Side-chain swaps in a nanobody against a WYL domain-containing protein

The starting design is a nanobody modelled against a WYL domain-containing protein from Flavobacteriaceae, with all three CDR loops at the interface. Nothing here is measured: the structures are predicted, and each effect on binding is a computed judgement of the interface.

Target sequence: MHRNLFIRSINEKLIIKLTFNSIEKGILTRNCIPFDFGPSRRFRDKSQRYHFLVLDGASGRHNLSILPIQIVKIELTEKHFSPSDFIKWKPNWFIKRNWGVYS

Starting nanobody: EVQLLESGGGEVQPGGSLRLSCAASGFTFSTHFMSWYRQAPGKQREWVSTILSNGNTLYAESVKGRFTISRDNAKNTLYLQMSSLRAEDTAVYYCATPNGSGYGEPTDDSLYWGQGTLVTVKP

Predicted starting complex, target first:
């Protein structure tokens, strides 16, 4: 359900509206760039997490890594992103995608 | 070294207009998304608007319809056209860009910020 929309948004390079349950702040909705699903170095337990770049955070842009159970809703938008907006190094993704030089 | 230099701030009456500029250097401007933020005295900095490298824009609800973000890649310059200004728009305005750390794990927010330009909307 959420996984299919997430993968589609990566493949089509779509900005999404993500509604999720933040442990500190409760339910939030944010405009995001989706970019991967897999473990995060920020968490010791190697839990599989969805990774997003939040574009409209109160303190600035930031990476958001949340568990599948924290996702309330993913809404695709009509607005596209370019991988060059946020990828500055050669990536090593868990999820395969066709992003040209950024695959 | 990334440098962001905001200009164009000043005093205006309610309902007035200003155009802010942000001159950028030290990175490949055309491939970065750029944002405006603002900070009123005693408040947290808040997001205002973002423009992506492909020209797509996003706006905070409080400014939608009144502010227009744009960029000129040939001049490495970001703009914010502000109209219908209100007293609550009084703030120091900052342009911002990602610092380029993009792969892998989420980290602390890493934005380069300019020094800011003050916009004062008289009561």
């Amino acid at each position: 359900m959420h996984r299919n929309l997430f993968i589609r948004s990566i493949n089509e390079k779509l900005i999404i509206k993500l509604t999720f349950n933040s442990i500190e702040k409760g339910i939030l909705t944010r405009n995001c760039i989706p970019f991967d699903f897999g473990p995060s170095r920020r968490f010791r337990d190697k839990s599989q997490r969805y990774h997003f770049l939040v574009l409209d955070g109160a303190s600035g842009r930031h990476n958001l890594s949340i568990l599948p159970i924290q996702i309330v809703k993913i809404e695709l938008t009509e607005k596209h992103f370019s991988p060059s907006d946020f990828i500055k190094w050669k990536p090593n993704w868990f999820i395969k995608r066709n992003w040209g030089v950024y695959s | 070294e990334v440098q962001l230099l905001e200009s164009g701030g000043g005093e205006v009456q309610p309902g007035g207009s200003l155009r802010l500029s942000c001159a950028a250097s030290g990175f490949t401007f055309s491939t970065h998304f750029m944002s405006w933020y603002r900070q009123a005295p005693g408040k947290q900095r808040e997001w205002v608007s973002t423009i992506l490298s492909n020209g797509n824009t996003l706006y905070a609800e409080s400014v939608k319809g009144r502010f227009t973000i744009s960029r000129d890649n040939a001049k490495n310059t970001l703009y914010l056209q502000m109209s219908s200004l209100r007293a609550e728009d009084t703030a120091v305005y900052y342009c911002a860009t990602p610092n380029g750390s993009g792969y892998g794990e989420p980290t602390d927010d890493s934005l380069y910020w300019g020094q800011g330009t003050l916009v004062t909307v008289k009561p």

Numbering runs sequentially along each chain and follows no antibody scheme. Binder F33, L52 and L58 cover a largely hydrophobic target patch that includes I15, L53, L55 and F81. Binder S53 hydrogen-bonds to target D85, while CDR3 reaches the target loops around R41, H62 and P91. Each round makes swaps in the best binder so far, called the incumbent.

Problem 1. The swaps are N to Q at position 56 and L to Q at position 58. N56 meets target K79 and H80, and L58 rests against target N31 and L55. Would this variant be preferred over the incumbent?

Solution. No, the incumbent is predicted to bind far better. The variant cannot be placed reliably. Losing hydrophobic cover over target L55 may be responsible, but the swaps are not separated.

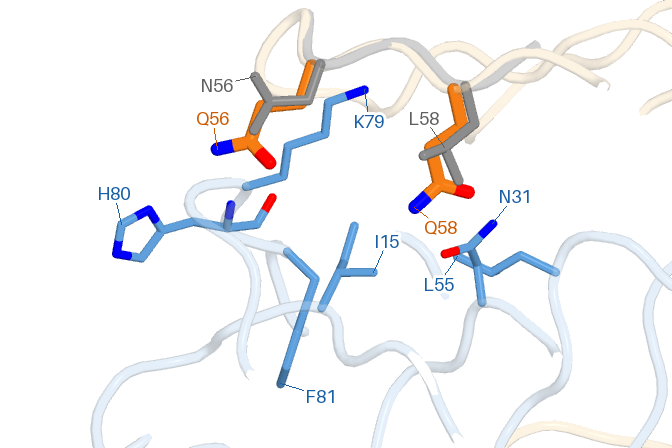
The glutamine swaps at positions 56 and 58 near target N31, L55, K79 and H80, with old side chains gray, new ones orange and target residues blue. Here and below, any dashes link polar atoms that lie close in one sampled model; the discussion ignores those that don't recur across predictions.

Problem 2. The swap is E to L at position 105, where glutamate hydrogen-bonds to target S40 and the R41 backbone. Does predicted binding go up, go down or stay flat?

Solution. Down. Leucine finds no lasting partner, and binder H32 loses its packing against target K88. Leucine may be a poor match for this polar loop.

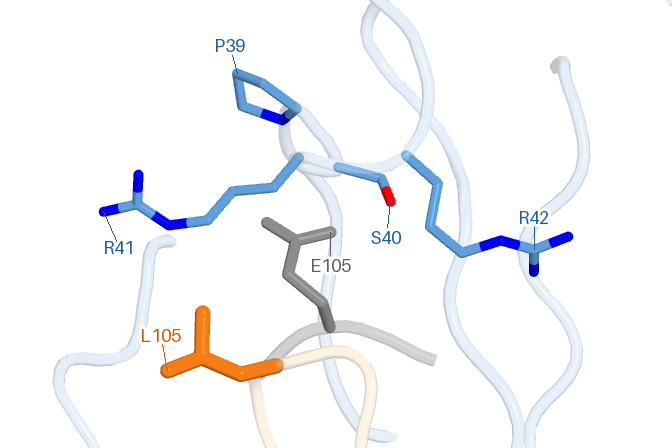
E to L at position 105, beside target S40, R41 and R42.

Problem 3. This round pairs S to N at position 53 with E to Y at position 105. S53 hydrogen-bonds to target D85, and E105 to target S40 and R41. How would you characterise the outcome?

Solution. Predicted binding is severely impaired, with no dependable placement. Either larger side chain could disrupt these polar contacts.

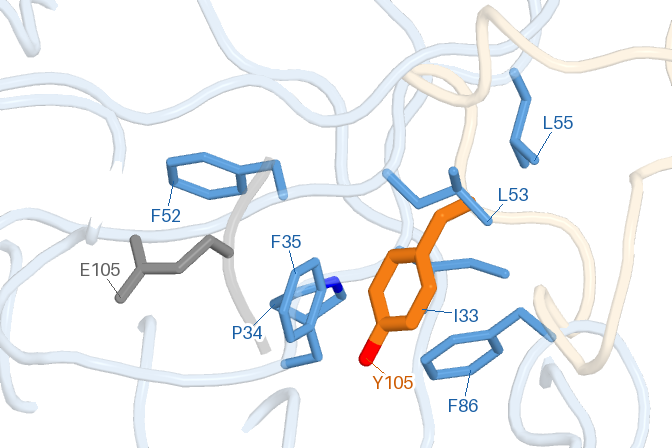
E to Y at position 105, overlaid on the incumbent's pose, with target F35, L53 and F86.

Problem 4. The swap is G to S at position 100, where glycine grazes target K88. How should the variant rank against the incumbent?

Solution. About level in predicted binding, so the incumbent stays. Serine also just brushes K88 and seems too small to add much.

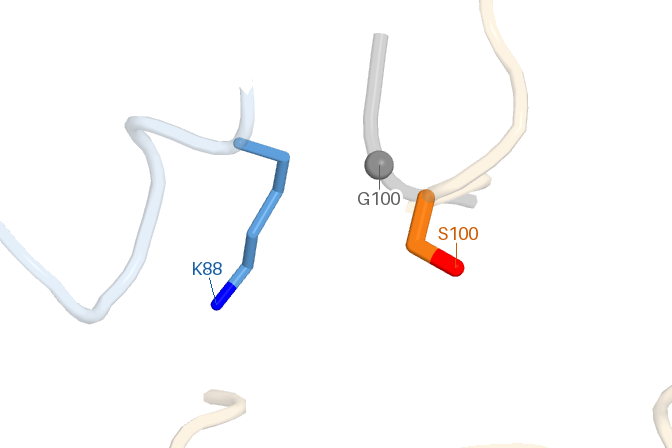
G to S at position 100, beside target K88.

Problem 5. The swaps are T to Q at position 31 and L to E at position 58. T31 skims target S84 and D85, while L58 lies against target N31 and L55. Is binding better, worse or the same?

Solution. Far worse, by prediction, and the modelled complex is unreliable. A charge beside hydrophobic L55 is a plausible cause, though this round alone cannot assign blame.

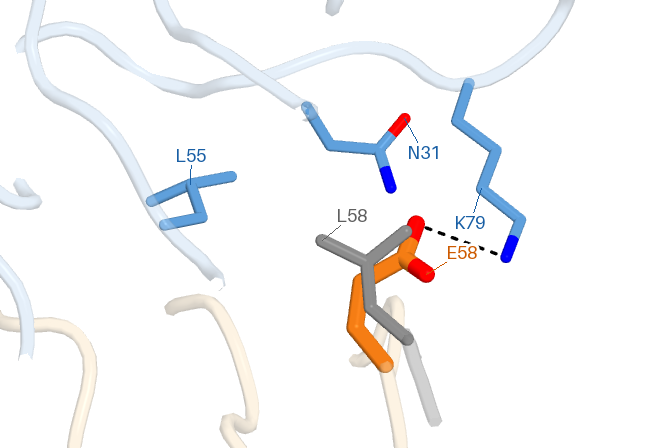
L to E at position 58, with target N31, L55 and K79.

Problem 6. Now T to Q at position 31 accompanies N to S at position 56. T31 lies near target S84 and D85, and N56 meets target K79 and H80. Should we worry about wrecking binding?

Solution. No, predicted binding is about unchanged, and neither swap is kept. Q31 stays peripheral, and S56 retains the hydrogen bond to the target H80 backbone. This tolerance points to position 58 as the likelier trouble in rounds 1 and 5.

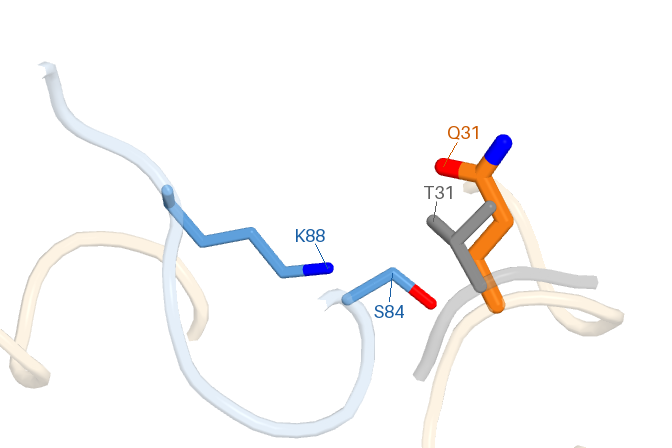
T to Q at position 31, near target S84 and K88.

Problem 7. The swap is E to P at position 105, replacing the partner of target S40 and R41. Would this variant be preferred?

Solution. No; neither is predicted to bind better, and the incumbent stays. Proline settles against target F35 and W89. These aromatic contacts may repay the lost hydrogen bonds, a compensation that leucine lacks in round 2.

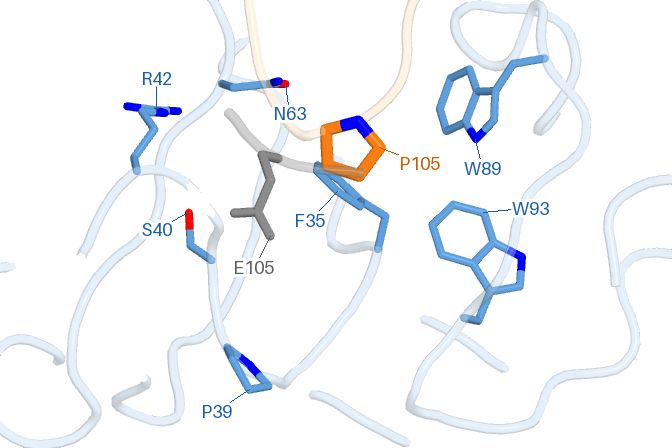
E to P at position 105, with target F35, S40 and W89.

Problem 8. The swaps are S to T at position 101 and G to A at position 104. S101 has no consistent partner, and G104 grazes target F35. Is the effect up, down or flat?

Solution. Flat in the prediction, so neither is kept. T101 only brushes target W89, and A104 target F35. The added methyl groups probably bury little surface.

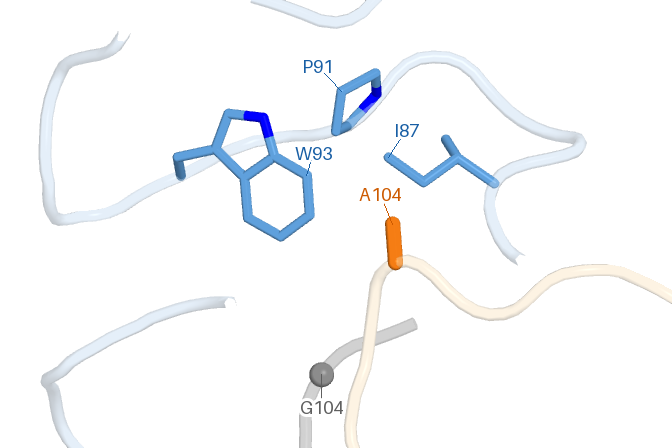
G to A at position 104, with the old binder overlaid on the new pose near target I87, P91 and W93.

Problem 9. This round combines T to Q at position 31 with F to D at position 33. T31 skims target S84 and D85, while F33 presses against target L53, L55 and D85. What is the binding outcome?

Solution. Greatly impaired binding is predicted, with no trustworthy pose. Since Q31 is tolerated in round 6, suspicion falls on D33, which removes a ring from between leucines and brings a negative charge toward target D85.

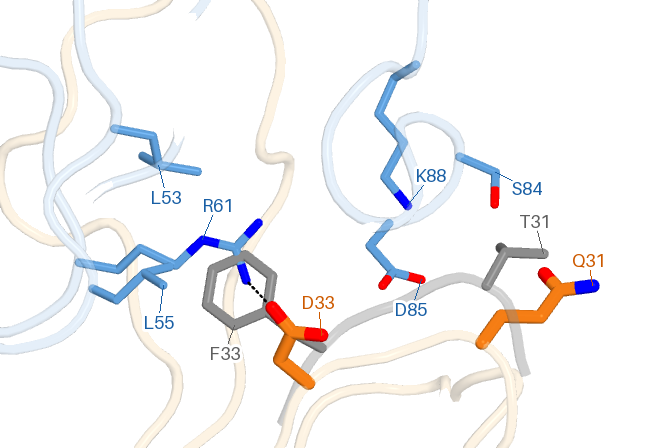
F to D at position 33 and T to Q at position 31, with target L53, L55, S84 and D85.

Problem 10. The swap is L to Y at position 111, where leucine touches target G60. Where should the variant rank?

Solution. Above the incumbent in predicted binding, and Y111 is carried forward. Tyrosine spans target G60 and H62, and binder D109 gains a salt bridge with target R61. A broad ring probably covers this glycine-containing loop more fully.

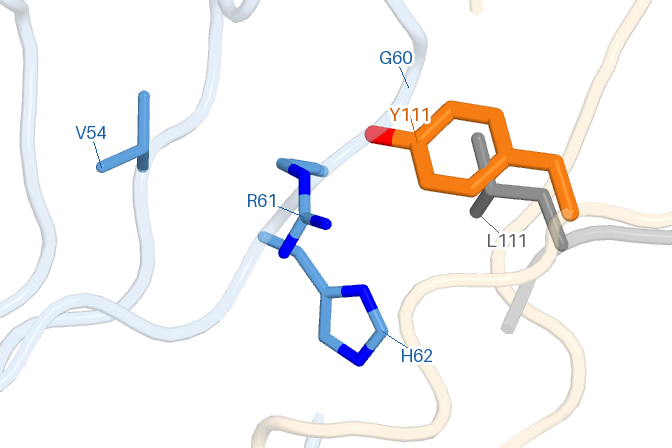
L to Y at position 111, beside target G60, R61 and H62.

Problem 11. The swaps are L to K at position 52 and Y to H at position 103. In the incumbent, L52 contacts target I15, L55, F81 and D85. Y103 lies among target F35, W89 and W93 and hydrogen-bonds to D36 and H51. Is the variant better, worse or the same?

Solution. Far worse in predicted binding, with no convincing placement. Lysine in a hydrophobic patch could be costly, as could a smaller ring at 103, and the pairing leaves both possibilities open.

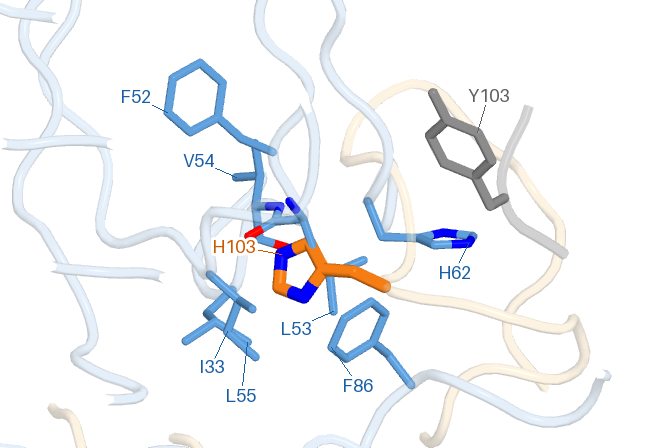
Y to H at position 103, overlaid on the incumbent's pose, with target L53, L55, H62 and F86.

Problem 12. The swaps are N to V at position 56 and Y to D at position 111. N56 hydrogen-bonds to the target H80 backbone, and Y111 covers target G60 and H62. Is there reason to fear for binding?

Solution. No, binding is predicted to improve, and both swaps enter the incumbent. V56 leans on target K79, while D111 forms a salt bridge with target R61 and a hydrogen bond to its backbone. The pose shifts, bringing binder Y37 against target G60 and drawing binder L52 off target I15. Either swap, or the shift, could account for the gain.

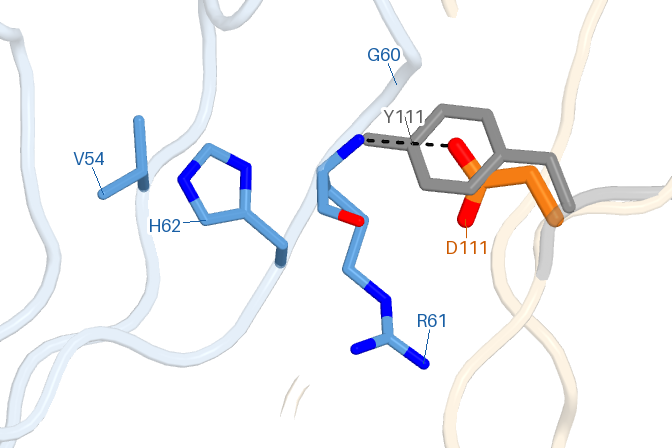
Y to D at position 111, with target G60, R61 and H62.

Problem 13. The swap is again E to L at position 105, but glutamate now only skims target R41, R42 and N63. Does binding go up, go down or stay flat?

Solution. Sharply down, by prediction. Leucine reaches target F35, P91 and W93, but binder Y103 loses its packing with target L53 and F86, as does binder W113 with target G60. Accommodating leucine may pull CDR3 away from more useful contacts.

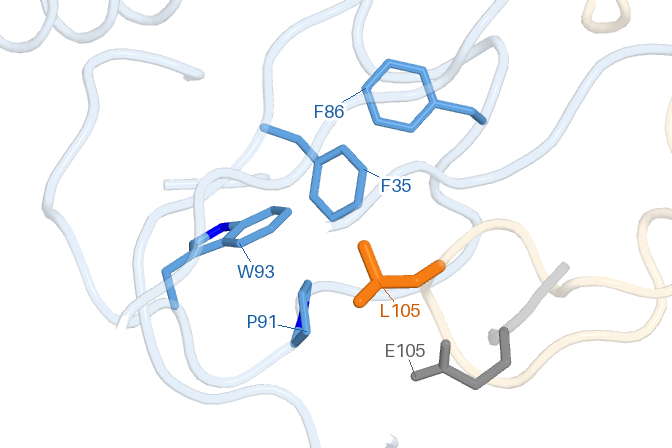
E to L at position 105, with the old binder overlaid on the new pose near target F35, P91 and W93.

Problem 14. The swap is G to L at position 100, where glycine makes only glancing contact with target K88. How would you describe the outcome?

Solution. Predicted binding improves, and L100 is kept. Leucine nestles against target F86 and K88, apparently filling space that serine could not in round 4. Binder Y37 and T50 regain hydrogen bonds to the target backbone, although binder F33 loses its bond to target D85.

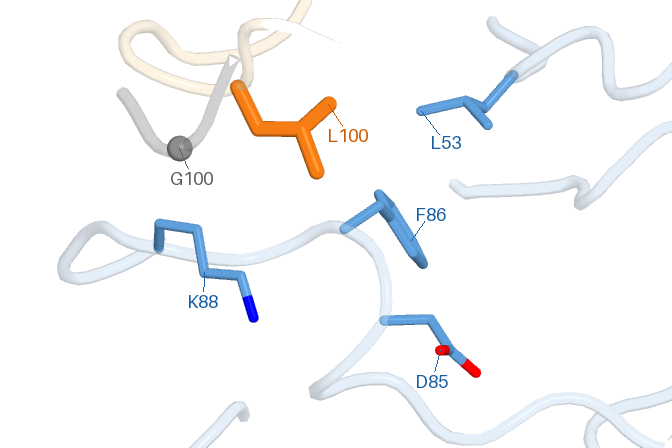
G to L at position 100, with target L53, F86 and K88.

Problem 15. This round pairs L to N at position 52 with E to Y at position 105. L52 sits against target L55 and F81, and E105 lightly touches target S40, R42 and N63. Would this variant be preferred?

Solution. No, the incumbent is predicted to bind far better, and the variant's placement is uncertain. Asparagine may leave the hydrophobic patch poorly covered, or tyrosine may disturb CDR3. Neither is tested alone.

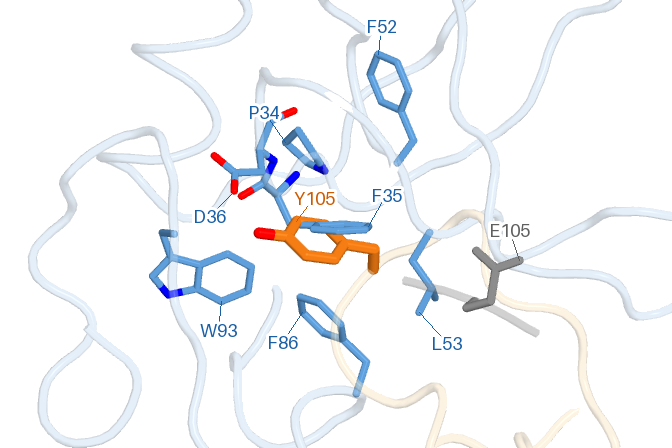
E to Y at position 105, overlaid on the incumbent's pose, with target F35, D36, F86 and W93.

Problem 16. The swaps are S to W at position 35 and S to R at position 53. S35 grazes target L55, and S53 hydrogen-bonds to target D85. How should the variant rank?

Solution. Below the incumbent in predicted binding. W35 reaches target H62 and the L55 backbone. R53 hydrogen-bonds to target S84, but gives up serine's side-chain bond to D85 and brings a positive charge near target K88. That repulsion, or crowding by tryptophan, may outweigh the new contacts.

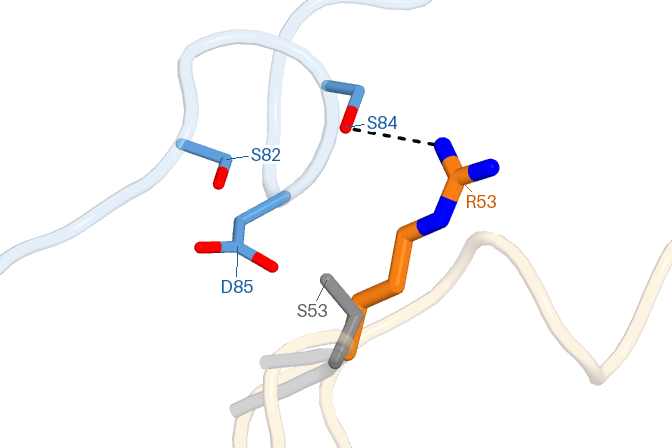
S to R at position 53, beside target S82, S84 and D85.

Problem 17. The swap is E to Q at position 105, where glutamate sits loosely beside target S40, R42 and N63. Is binding better, worse or the same?

Solution. About the same by prediction, so E105 stays. Glutamine holds no persistent contact, suggesting that the negative charge contributes little in this incumbent.

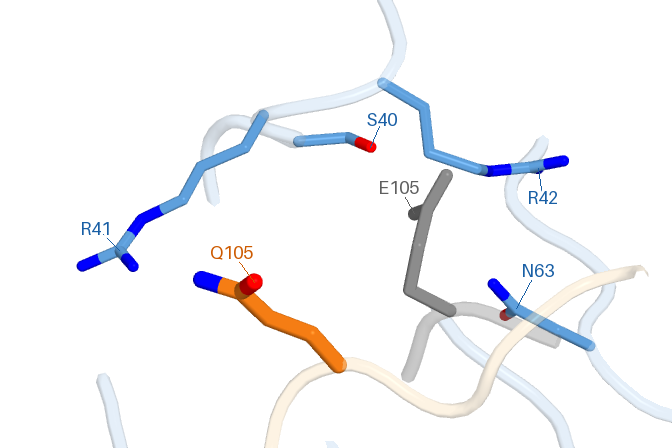
E to Q at position 105, near target S40, R41, R42 and N63.

Problem 18. The swaps are T to N at position 57 and D to Y at position 111. The T57 backbone hydrogen-bonds to target K79, while D111 now touches target G60 and hydrogen-bonds to H62. Should we worry that binding will suffer?

Solution. No, it is expected to strengthen, and both swaps are kept. N57 preserves the backbone bond, and Y111 lies across target G60, R61 and H62. Binder F33 trades target L53 and H62 for F86. Broader coverage by tyrosine would agree with round 10, but N57 may also contribute.

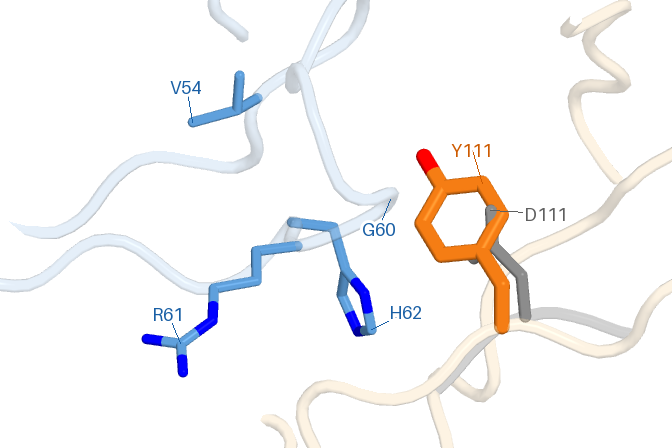
D to Y at position 111, beside target V54, G60, R61 and H62.

This last incumbent is the best design overall, with a confidently modelled interface and far better predicted binding than the start. It carries N to V at position 56, T to N at position 57, G to L at position 100 and L to Y at position 111.

Final nanobody: EVQLLESGGGEVQPGGSLRLSCAASGFTFSTHFMSWYRQAPGKQREWVSTILSNGVNLYAESVKGRFTISRDNAKNTLYLQMSSLRAEDTAVYYCATPNLSGYGEPTDDSYYWGQGTLVTVKP

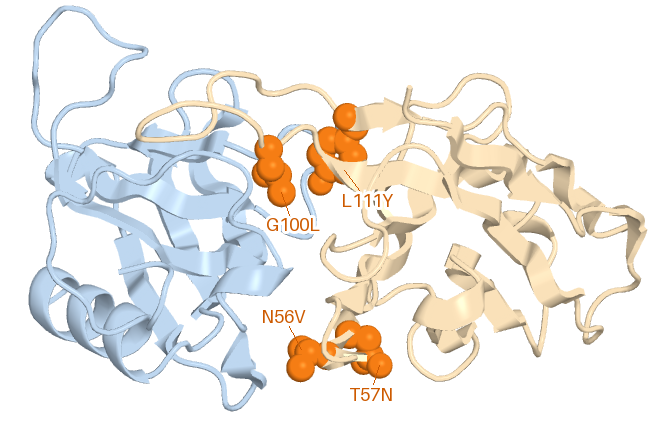
The whole final complex, with the target pale blue, the binder pale orange and side chains that differ from the start as orange spheres.

The predictions favor a hydrophobic centre, with binder F33, L52 and L58 gathered around target L55, and leucine at 100 extending the cover to target L53, F86 and K88. Around it, small polar S53 pairs with target D85, while V56 and the backbone of position 57 engage target K79. At 111, tyrosine outranks leucine along the target loop from G60 to H62, and aspartate appears workable alongside V56.

The predictions disfavor variants with polar or charged residues at 33, 52 or 58, or larger ones at 53, although all of these come from paired swaps. Position 105 accepts glutamate, glutamine or proline in the settings tried, but leucine is best avoided there and tyrosine is suspect. Added bulk seems to help where it reaches uncovered target surface while leaving most of the interface in place.